# Side-chain changes in a minibinder against a Gp45 domain protein

The target is the bacteriophage Mu Gp45 N-terminal domain-containing protein from Methylovulum psychrotolerans.

Target sequence: MQLIFATGNITLITGRKAQATVLDEEVLDNVKLVTPFGFSHAPKKGSQAYILFPSGDRTFGVAIVVGDNSYAMELAEGEVALNDDKGNFVQIKADGSVVLKSSVSVTIDAPSLAVNGNITATGTITGG

Starting binder sequence: SMSRAEQRALFERVARDDEEAKLAFLNGLLRLKGLSEEGRANAEQLKRNVIEFYDELIAMVRQ

Computed backbone of the complex, before any changes:
């Protein structure tokens, strides 16, 4: 049984497949990127990945991507967030408030929006 | 070089850490007061999916 596991960095992403460089400058192709149901991402080039080789077959790698620490948010104990590499995020703060931040825009596409509370805005609110 | 057992232990630790991050976000959602009954049920189902996924992933390392 050879090495069943490798760590590396993503160098190319094509759909749900990736190319990665591992420790001894080996390049692995056709690595399958996997996530739990309900989560999707297209990892950034350079992201760290942990790669399994089922039955030790290095031609069929399966990887989880653990991210790129250069984009990690600094969070207080107990806070959680989803973030990307462009400063967008959804954060649940320690005081229980929720922040949704986008550098461009937020779209809510639903048949209806119910608000149990006040709405304030620094700009104009317009309706259809 | 790392033994097979050490490789397995490292991967399991990394996988459990990644699982914890996803569960932490879902638990954060479940703390919201305005979460509907349907939203709560969906978040609970996603937690089960996350747990199952990482359990299966770790099981592959033993083979």
């Amino acid at each position: 049984m050879q090495l069943i596991f490798a760590t590396g960095n993503i160098t190319l992403i094509t759909g749900r497949k990736a190319q990665a460089t591992v420790l001894d400058e080996e390049v692995l192709d056709n690595v399958k990127l996997v996530t739990p149901f309900g989560f999707s991402h297209a990892p950034k080039k350079g992201s760290q990945a942990y790669i399994l080789f089922p039955s030790g077959d290095r031609t069929f790698g399966v990887a989880i991507v653990v991210g790129d620490n250069s984009y990690a948010m600094e969070l207080a104990e107990g806070e959680v967030a989803l973030n990307d590499d462009k400063g967008n995020f959804v954060q649940i703060k320690a005081d229980g408030s929720v922040v949704l931040k986008s550098s461009v825009s937020v779209t809510i596409d639903a048949p209806s929006l119910a608000v149990n509370g006040n709405i304030t805005a620094t700009g104009t609110i317009t309706g259809g | 070089s790392m033994s097979r057992a050490e490789q397995r232990a490292l991967f399991e630790r990394v996988a459990r850490d990644d699982e914890e991050a996803k569960l932490a976000f879902l638990n954060g959602l479940l703390r919201l007061k305005g979460l509907s009954e349907e939203g709560r049920a969906n978040a609970e189902q996603l937690k089960r999916n996350v747990i199952e996924f990482y359990d299966e992933l770790i099981a592959m390392v033993r083979q």

All structures and outcomes here are computed predictions, and none comes from an experiment.

## Arg4Gln and Asn49Gln

Predicted affinity decreases sharply when Arg4Gln, in the binder's helix 1, is combined with Asn49Gln, in helix 2. Originally, Arg4 rests against target Met1 and Ile4 and hydrogen-bonds to the backbone of target Gln2, while Asn49 meets target Phe37. The variant cannot be placed reliably on the target, and neither mutation can be blamed alone. The starting design remains the parent sequence.

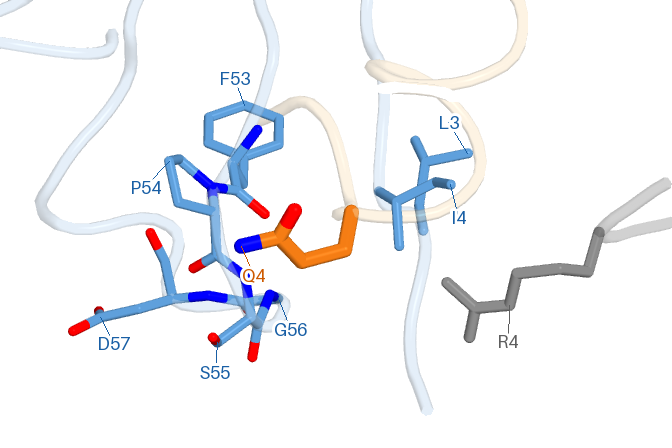
Arg4Gln overlaid on the parent's pose near target Leu3, Ile4 and Pro54, with the old side chain gray, the new one orange and target residues blue. Dashes in these pictures mark polar contacts in a single prediction; the discussion ignores those that don't recur across predictions.

## Ala15Leu and Phe25Trp

With Ala15Leu and Phe25Trp, both in helix 1, predicted affinity increases. Ala15 has no lasting contact, whereas leucine reaches target Ile64. Trp25 keeps phenylalanine's contacts with target Val80, Ala81 and Leu82 and extends to Val90 and Ile92.

Both larger side chains plausibly bury more hydrophobic strand surface, though their contributions cannot be separated. The gain comes even as binder Arg4 and Gln7 lose hydrogen bonds to the target backbone. Both mutations enter the parent sequence.

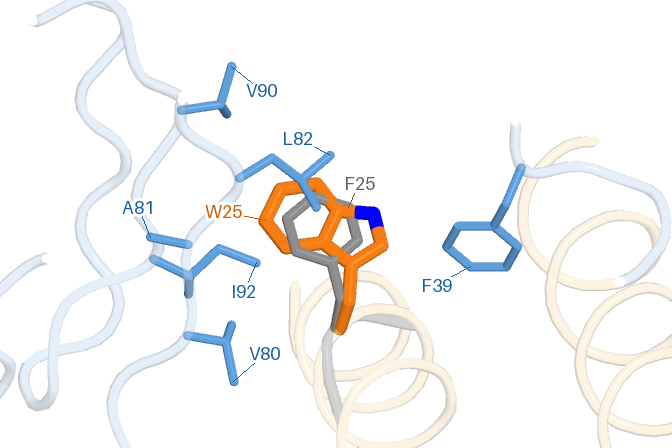
Phe25Trp with target Val80, Ala81, Leu82, Val90 and Ile92.

## Arg31Lys and Leu46Asn

Pairing Arg31Lys in helix 1 with Leu46Asn in helix 2 decreases predicted affinity. Arg31 grazes target Gly78 and Ile92, while lysine finds no consistent partner. Asn46 still meets target Phe37, but binder Asn49 loses that ring, and binder Val50 loses target Pro36 and Phe39. A polar amide may suit this aromatic loop less well than leucine, although Lys31 could also contribute.

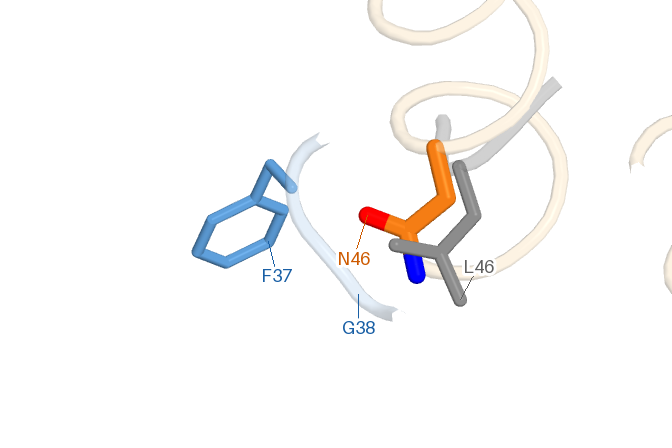
Leu46Asn beside target Phe37 and Gly38.

## Phe53His

Phe53His, in helix 2, increases predicted affinity and is carried forward. Histidine keeps the contacts with target Val34, Thr35 and Pro36 but gives up Ile64. Elsewhere, binder Arg4 gains a hydrogen bond to target Gln2, and binder Phe11 trades target Ala6 for Ile51. A smaller, more polar ring may sit more comfortably against this loop, but the local contacts do not establish why.

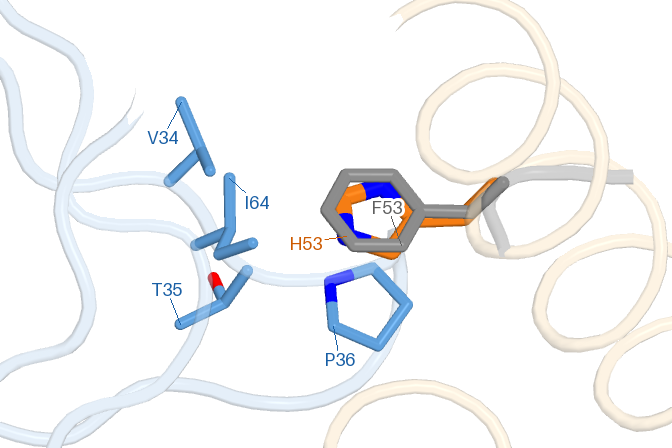
Phe53His with target Val34, Thr35, Pro36 and Ile64.

## His53Val

At the same position, His53Val causes a large decrease in predicted affinity. Valine fails to hold target Val34, Thr35 and Pro36, and binder Arg4 lets go of target Gln2. Since both phenylalanine and histidine touch the loop, the likely requirement is a flat ring with enough reach, which short, branched valine lacks. His53 stays.

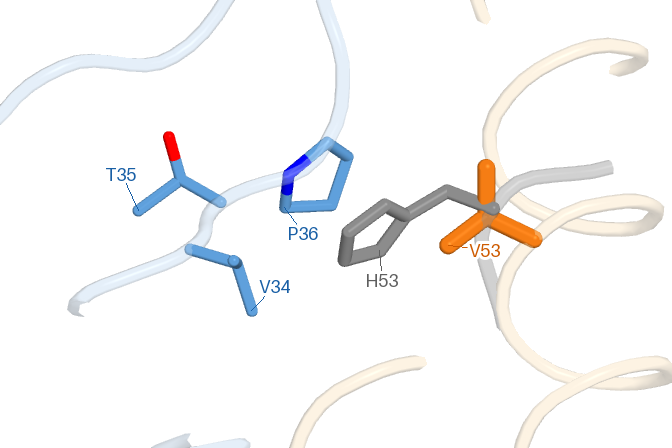
His53Val beside target Val34, Thr35 and Pro36.

## Val14Ala

Predicted affinity decreases with Val14Ala in helix 1. Valine spans target Tyr50 and Val65, whereas alanine touches only Tyr50. Binder Phe11 and Leu57 also lose target Ile64, and binder Asp18 loses target Val65. Removing valine's methyl groups probably leaves this hydrophobic patch underfilled.

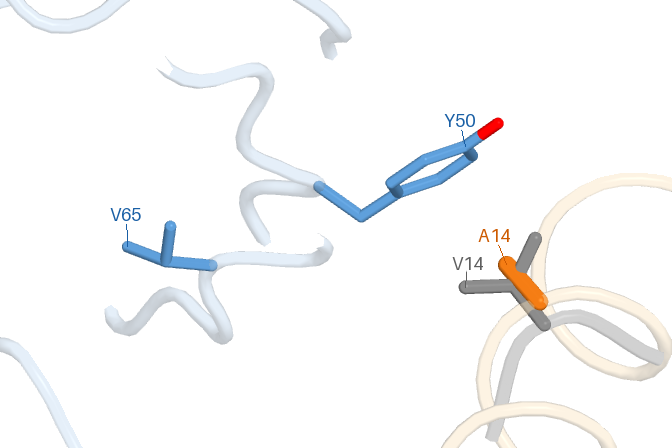
Val14Ala with target Tyr50 and Val65.

## Val14Leu

Enlarging the same residue through Val14Leu decreases predicted affinity steeply. Despite its extra carbon, leucine also keeps target Tyr50 and loses Val65. Binder Asp18 shifts from target Val65 to Ile64 and Val66, and binder Phe11 loses target Thr7 and Ile64. Together with the alanine variant, this suggests that the site selects for valine's shape, with its branch close to the backbone.

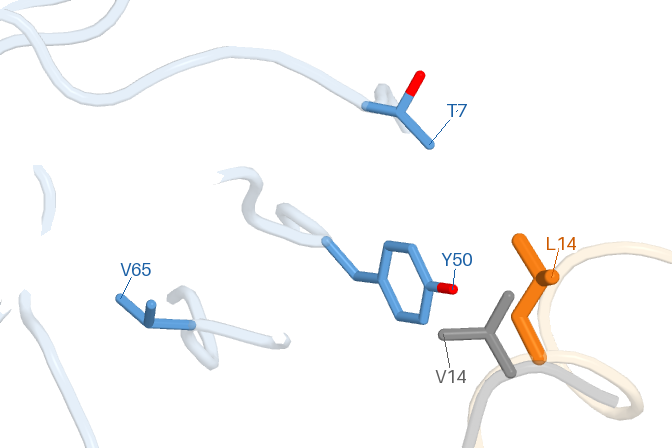
Val14Leu with target Thr7, Tyr50 and Val65.

## Phe11Met

The helix 1 variant Phe11Met shows a decrease in predicted affinity. Phenylalanine lies among target Phe5, Thr7, Tyr50, Ile51 and Ile64. Methionine retains Phe5 and Tyr50 and picks up Leu52, but loses the rest. A broad, rigid ring probably bridges these strands better than a flexible chain, and a restored hydrogen bond from binder Gln7 to the backbone of target Ile4 does not compensate.

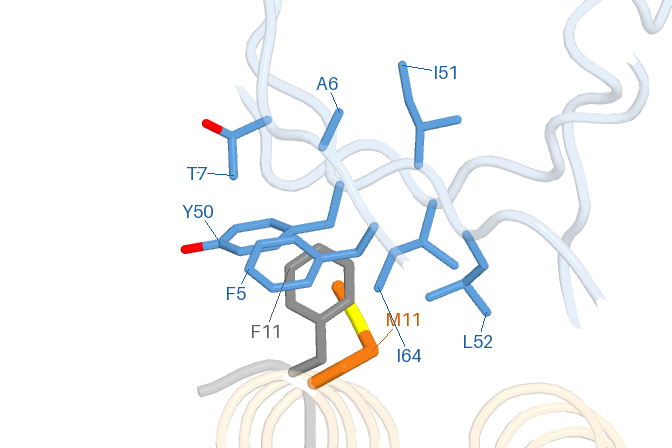
Phe11Met among target Phe5, Thr7, Tyr50, Ile51, Leu52 and Ile64.

## Arg4Asn and Arg8Tyr

Together, Arg4Asn and Arg8Tyr, early in helix 1, decrease predicted affinity. Asn4 touches target Met1 in place of arginine's hydrogen bond to target Gln2. Tyr8 keeps target Phe5 and adds Ile4, while binder Val61 loses target Phe5. The new packing may not repay what is lost, but the effect of each mutation is unresolved.

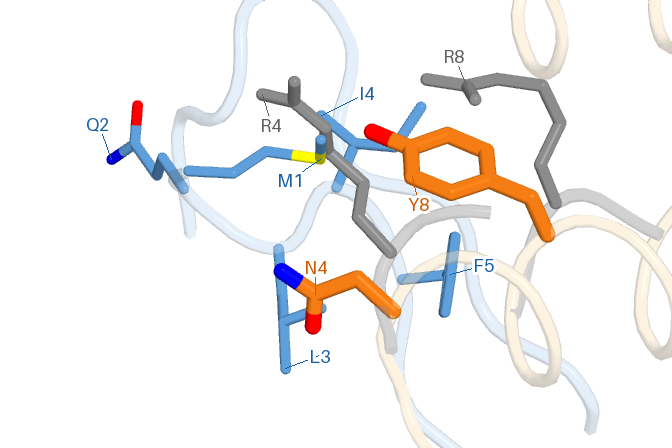
Arg4Asn and Arg8Tyr beside target Met1 through Phe5.

## Asp18Val

A large decrease in predicted affinity follows Asp18Val in helix 1. Aspartate lies against target Val65, so a hydrophobic replacement looks chemically reasonable. The variant's position on the target is uncertain, however, and contacts cannot explain the result. A nonpolar neighbor is evidently not reason enough to remove a charge.

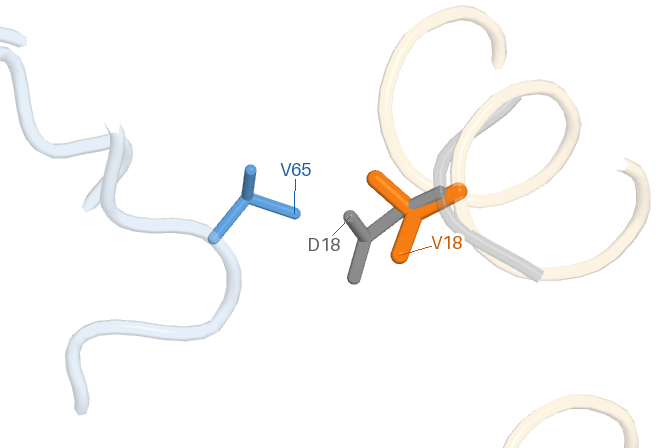
Asp18Val superimposed on the parent's pose beside target Val65.

## Gln7Trp

Predicted affinity increases with Gln7Trp in helix 1. Glutamine touches only target Phe5, while tryptophan stretches along target Phe5, Ala6 and Thr7. Its broad indole ring likely covers more of the strand, outweighing the lost hydrogen bond between binder Arg4 and target Gln2. Trp7 joins the parent sequence.

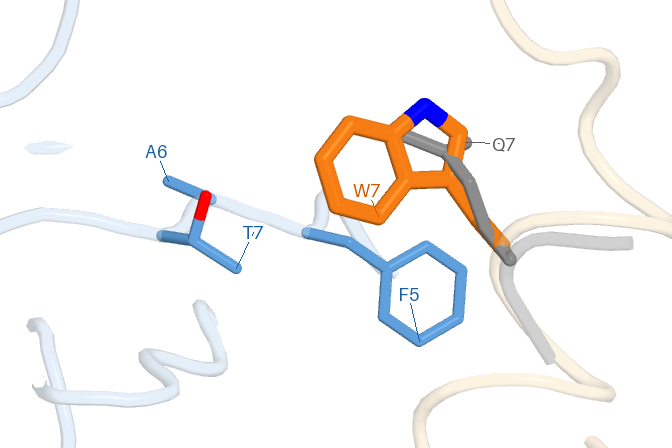
Gln7Trp with target Phe5, Ala6 and Thr7.

## Leu26Met

Leu26Met, in helix 1, decreases predicted affinity. Both side chains meet target Phe39 and no other contact changes, so the cause is not apparent. One possibility is that branched leucine fits the ring more snugly and gives up less freedom on binding than methionine.

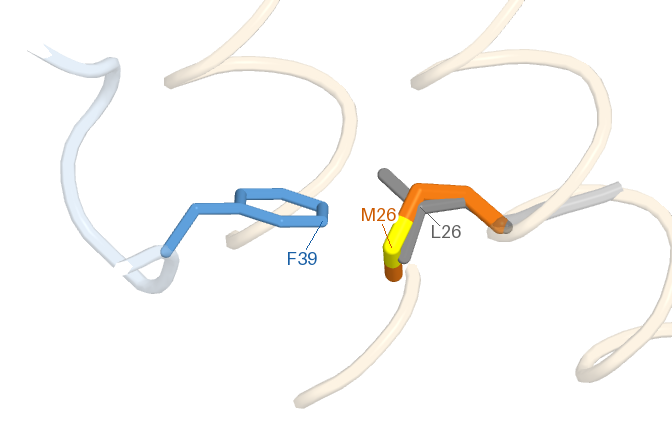
Leu26Met beside target Phe39.

## Val14Leu and Tyr54Asn

When Val14Leu in helix 1 accompanies Tyr54Asn in helix 2, predicted affinity decreases greatly. In the parent sequence, Val14 contacts target Tyr50 and Val65, and Tyr54 lies against target Pro36. The variant yields no dependable bound structure. Val14Leu was already very damaging alone and may account for the result, leaving the cost of Tyr54Asn unknown.

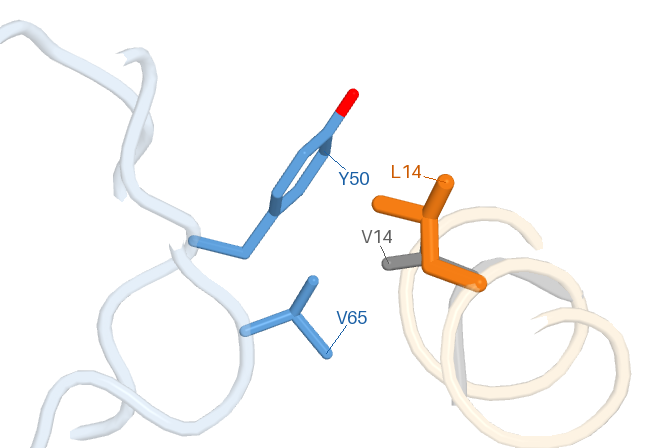
Val14Leu overlaid on the parent's pose with target Tyr50 and Val65.

## Leu15Tyr and Ala24Ser

The helix 1 pair Leu15Tyr and Ala24Ser strongly decreases predicted affinity. In the parent sequence, Leu15 sits against target Ile64, and Ala24 just brushes target Val80. Tyrosine might crowd its site, and serine favors helices less than alanine does. With no trustworthy placement of the variant, both explanations remain conjecture.

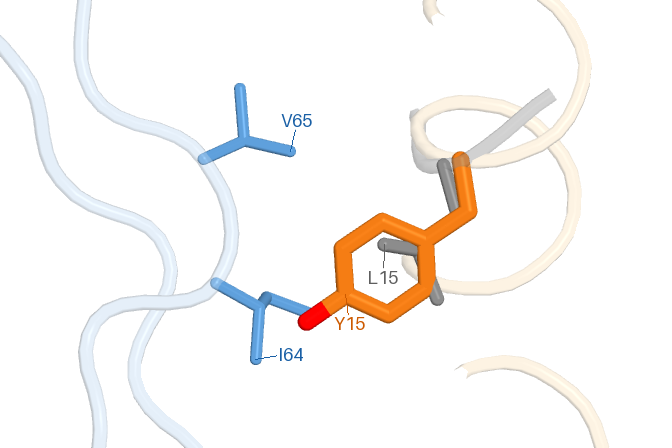
Leu15Tyr superimposed on the parent's pose near target Ile64 and Val65.

## Arg4His

Arg4His leaves predicted affinity essentially unchanged. In this parent sequence, Arg4 only skims target Gln2 and Phe5, and histidine settles against Phe5 without evident benefit. This end of helix 1 appears to contribute little in the present background, and arginine is retained.

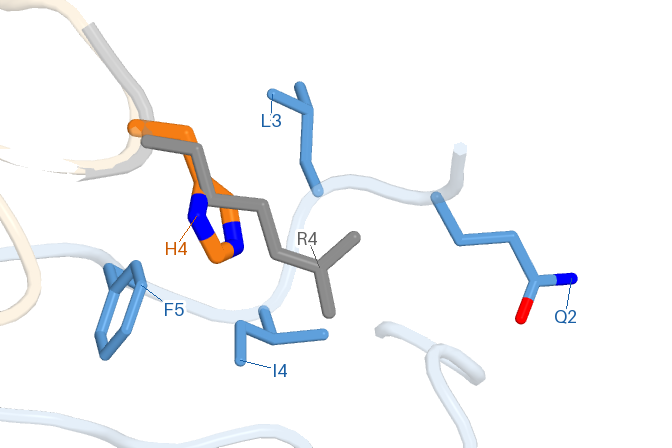
Arg4His with target Gln2, Leu3, Ile4 and Phe5.

## Leu26Trp

With Leu26Trp, predicted affinity decreases sharply. Tryptophan still touches target Phe39, but binder Lys22 loses target Pro36, and binder Val50 loses target Phe39. The bulky ring probably disturbs how both helices meet this loop. As with methionine, hydrophobicity alone seems unable to replace leucine's fit.

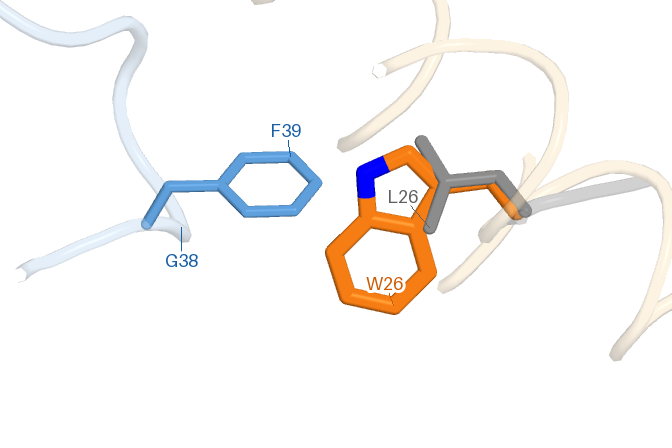
Leu26Trp beside target Gly38 and Phe39.

## Gln7Trp, Ala15Leu, Phe25Trp and Phe53His together

The best design carries these four mutations, and its predicted affinity is far above that of the starting binder. Its interface is modelled with confidence.

Final binder sequence: SMSRAEWRALFERVLRDDEEAKLAWLNGLLRLKGLSEEGRANAEQLKRNVIEHYDELIAMVRQ

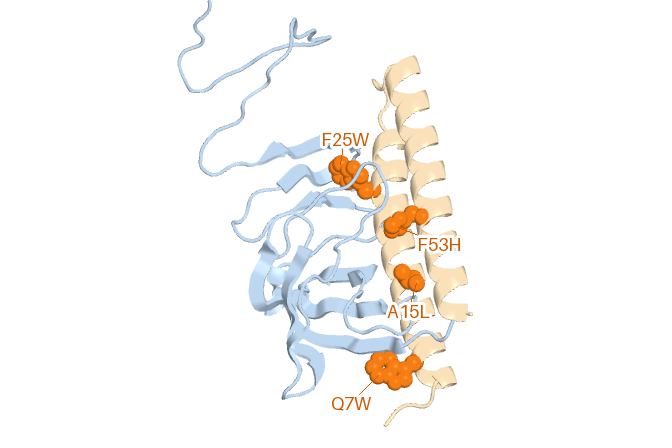
The final complex, with the target pale blue, the binder pale orange and the side chains changed from the start as orange spheres.

## What this target wants from a binder

Along the target's strands, the predictions favor broad hydrophobic coverage from helix 1. Binder Trp7 covers target Phe5 through Thr7, and binder Phe11 bridges target Phe5, Tyr50 and Ile64. Binder Leu15 and Trp25, favored as a pair, reach target Ile64 and the patch around Val80 and Ile92, respectively.

At the target loop from Val34 to Phe39, the predictions favor a ring at binder position 53, preferably histidine, and leucine at position 26. Binder Lys22, Leu46, Asn49, Val50 and Tyr54 also line this loop, though none is tested alone. Opposite target Val65, valine is preferred at binder position 14, and aspartate over valine at position 18.

The predictions argue against shrinking or enlarging binder Val14, putting methionine at position 11 or 26, tryptophan at 26, or valine at 53. Extra bulk appears useful where it reaches uncovered target surface, and costly where it displaces neighbors that already fit.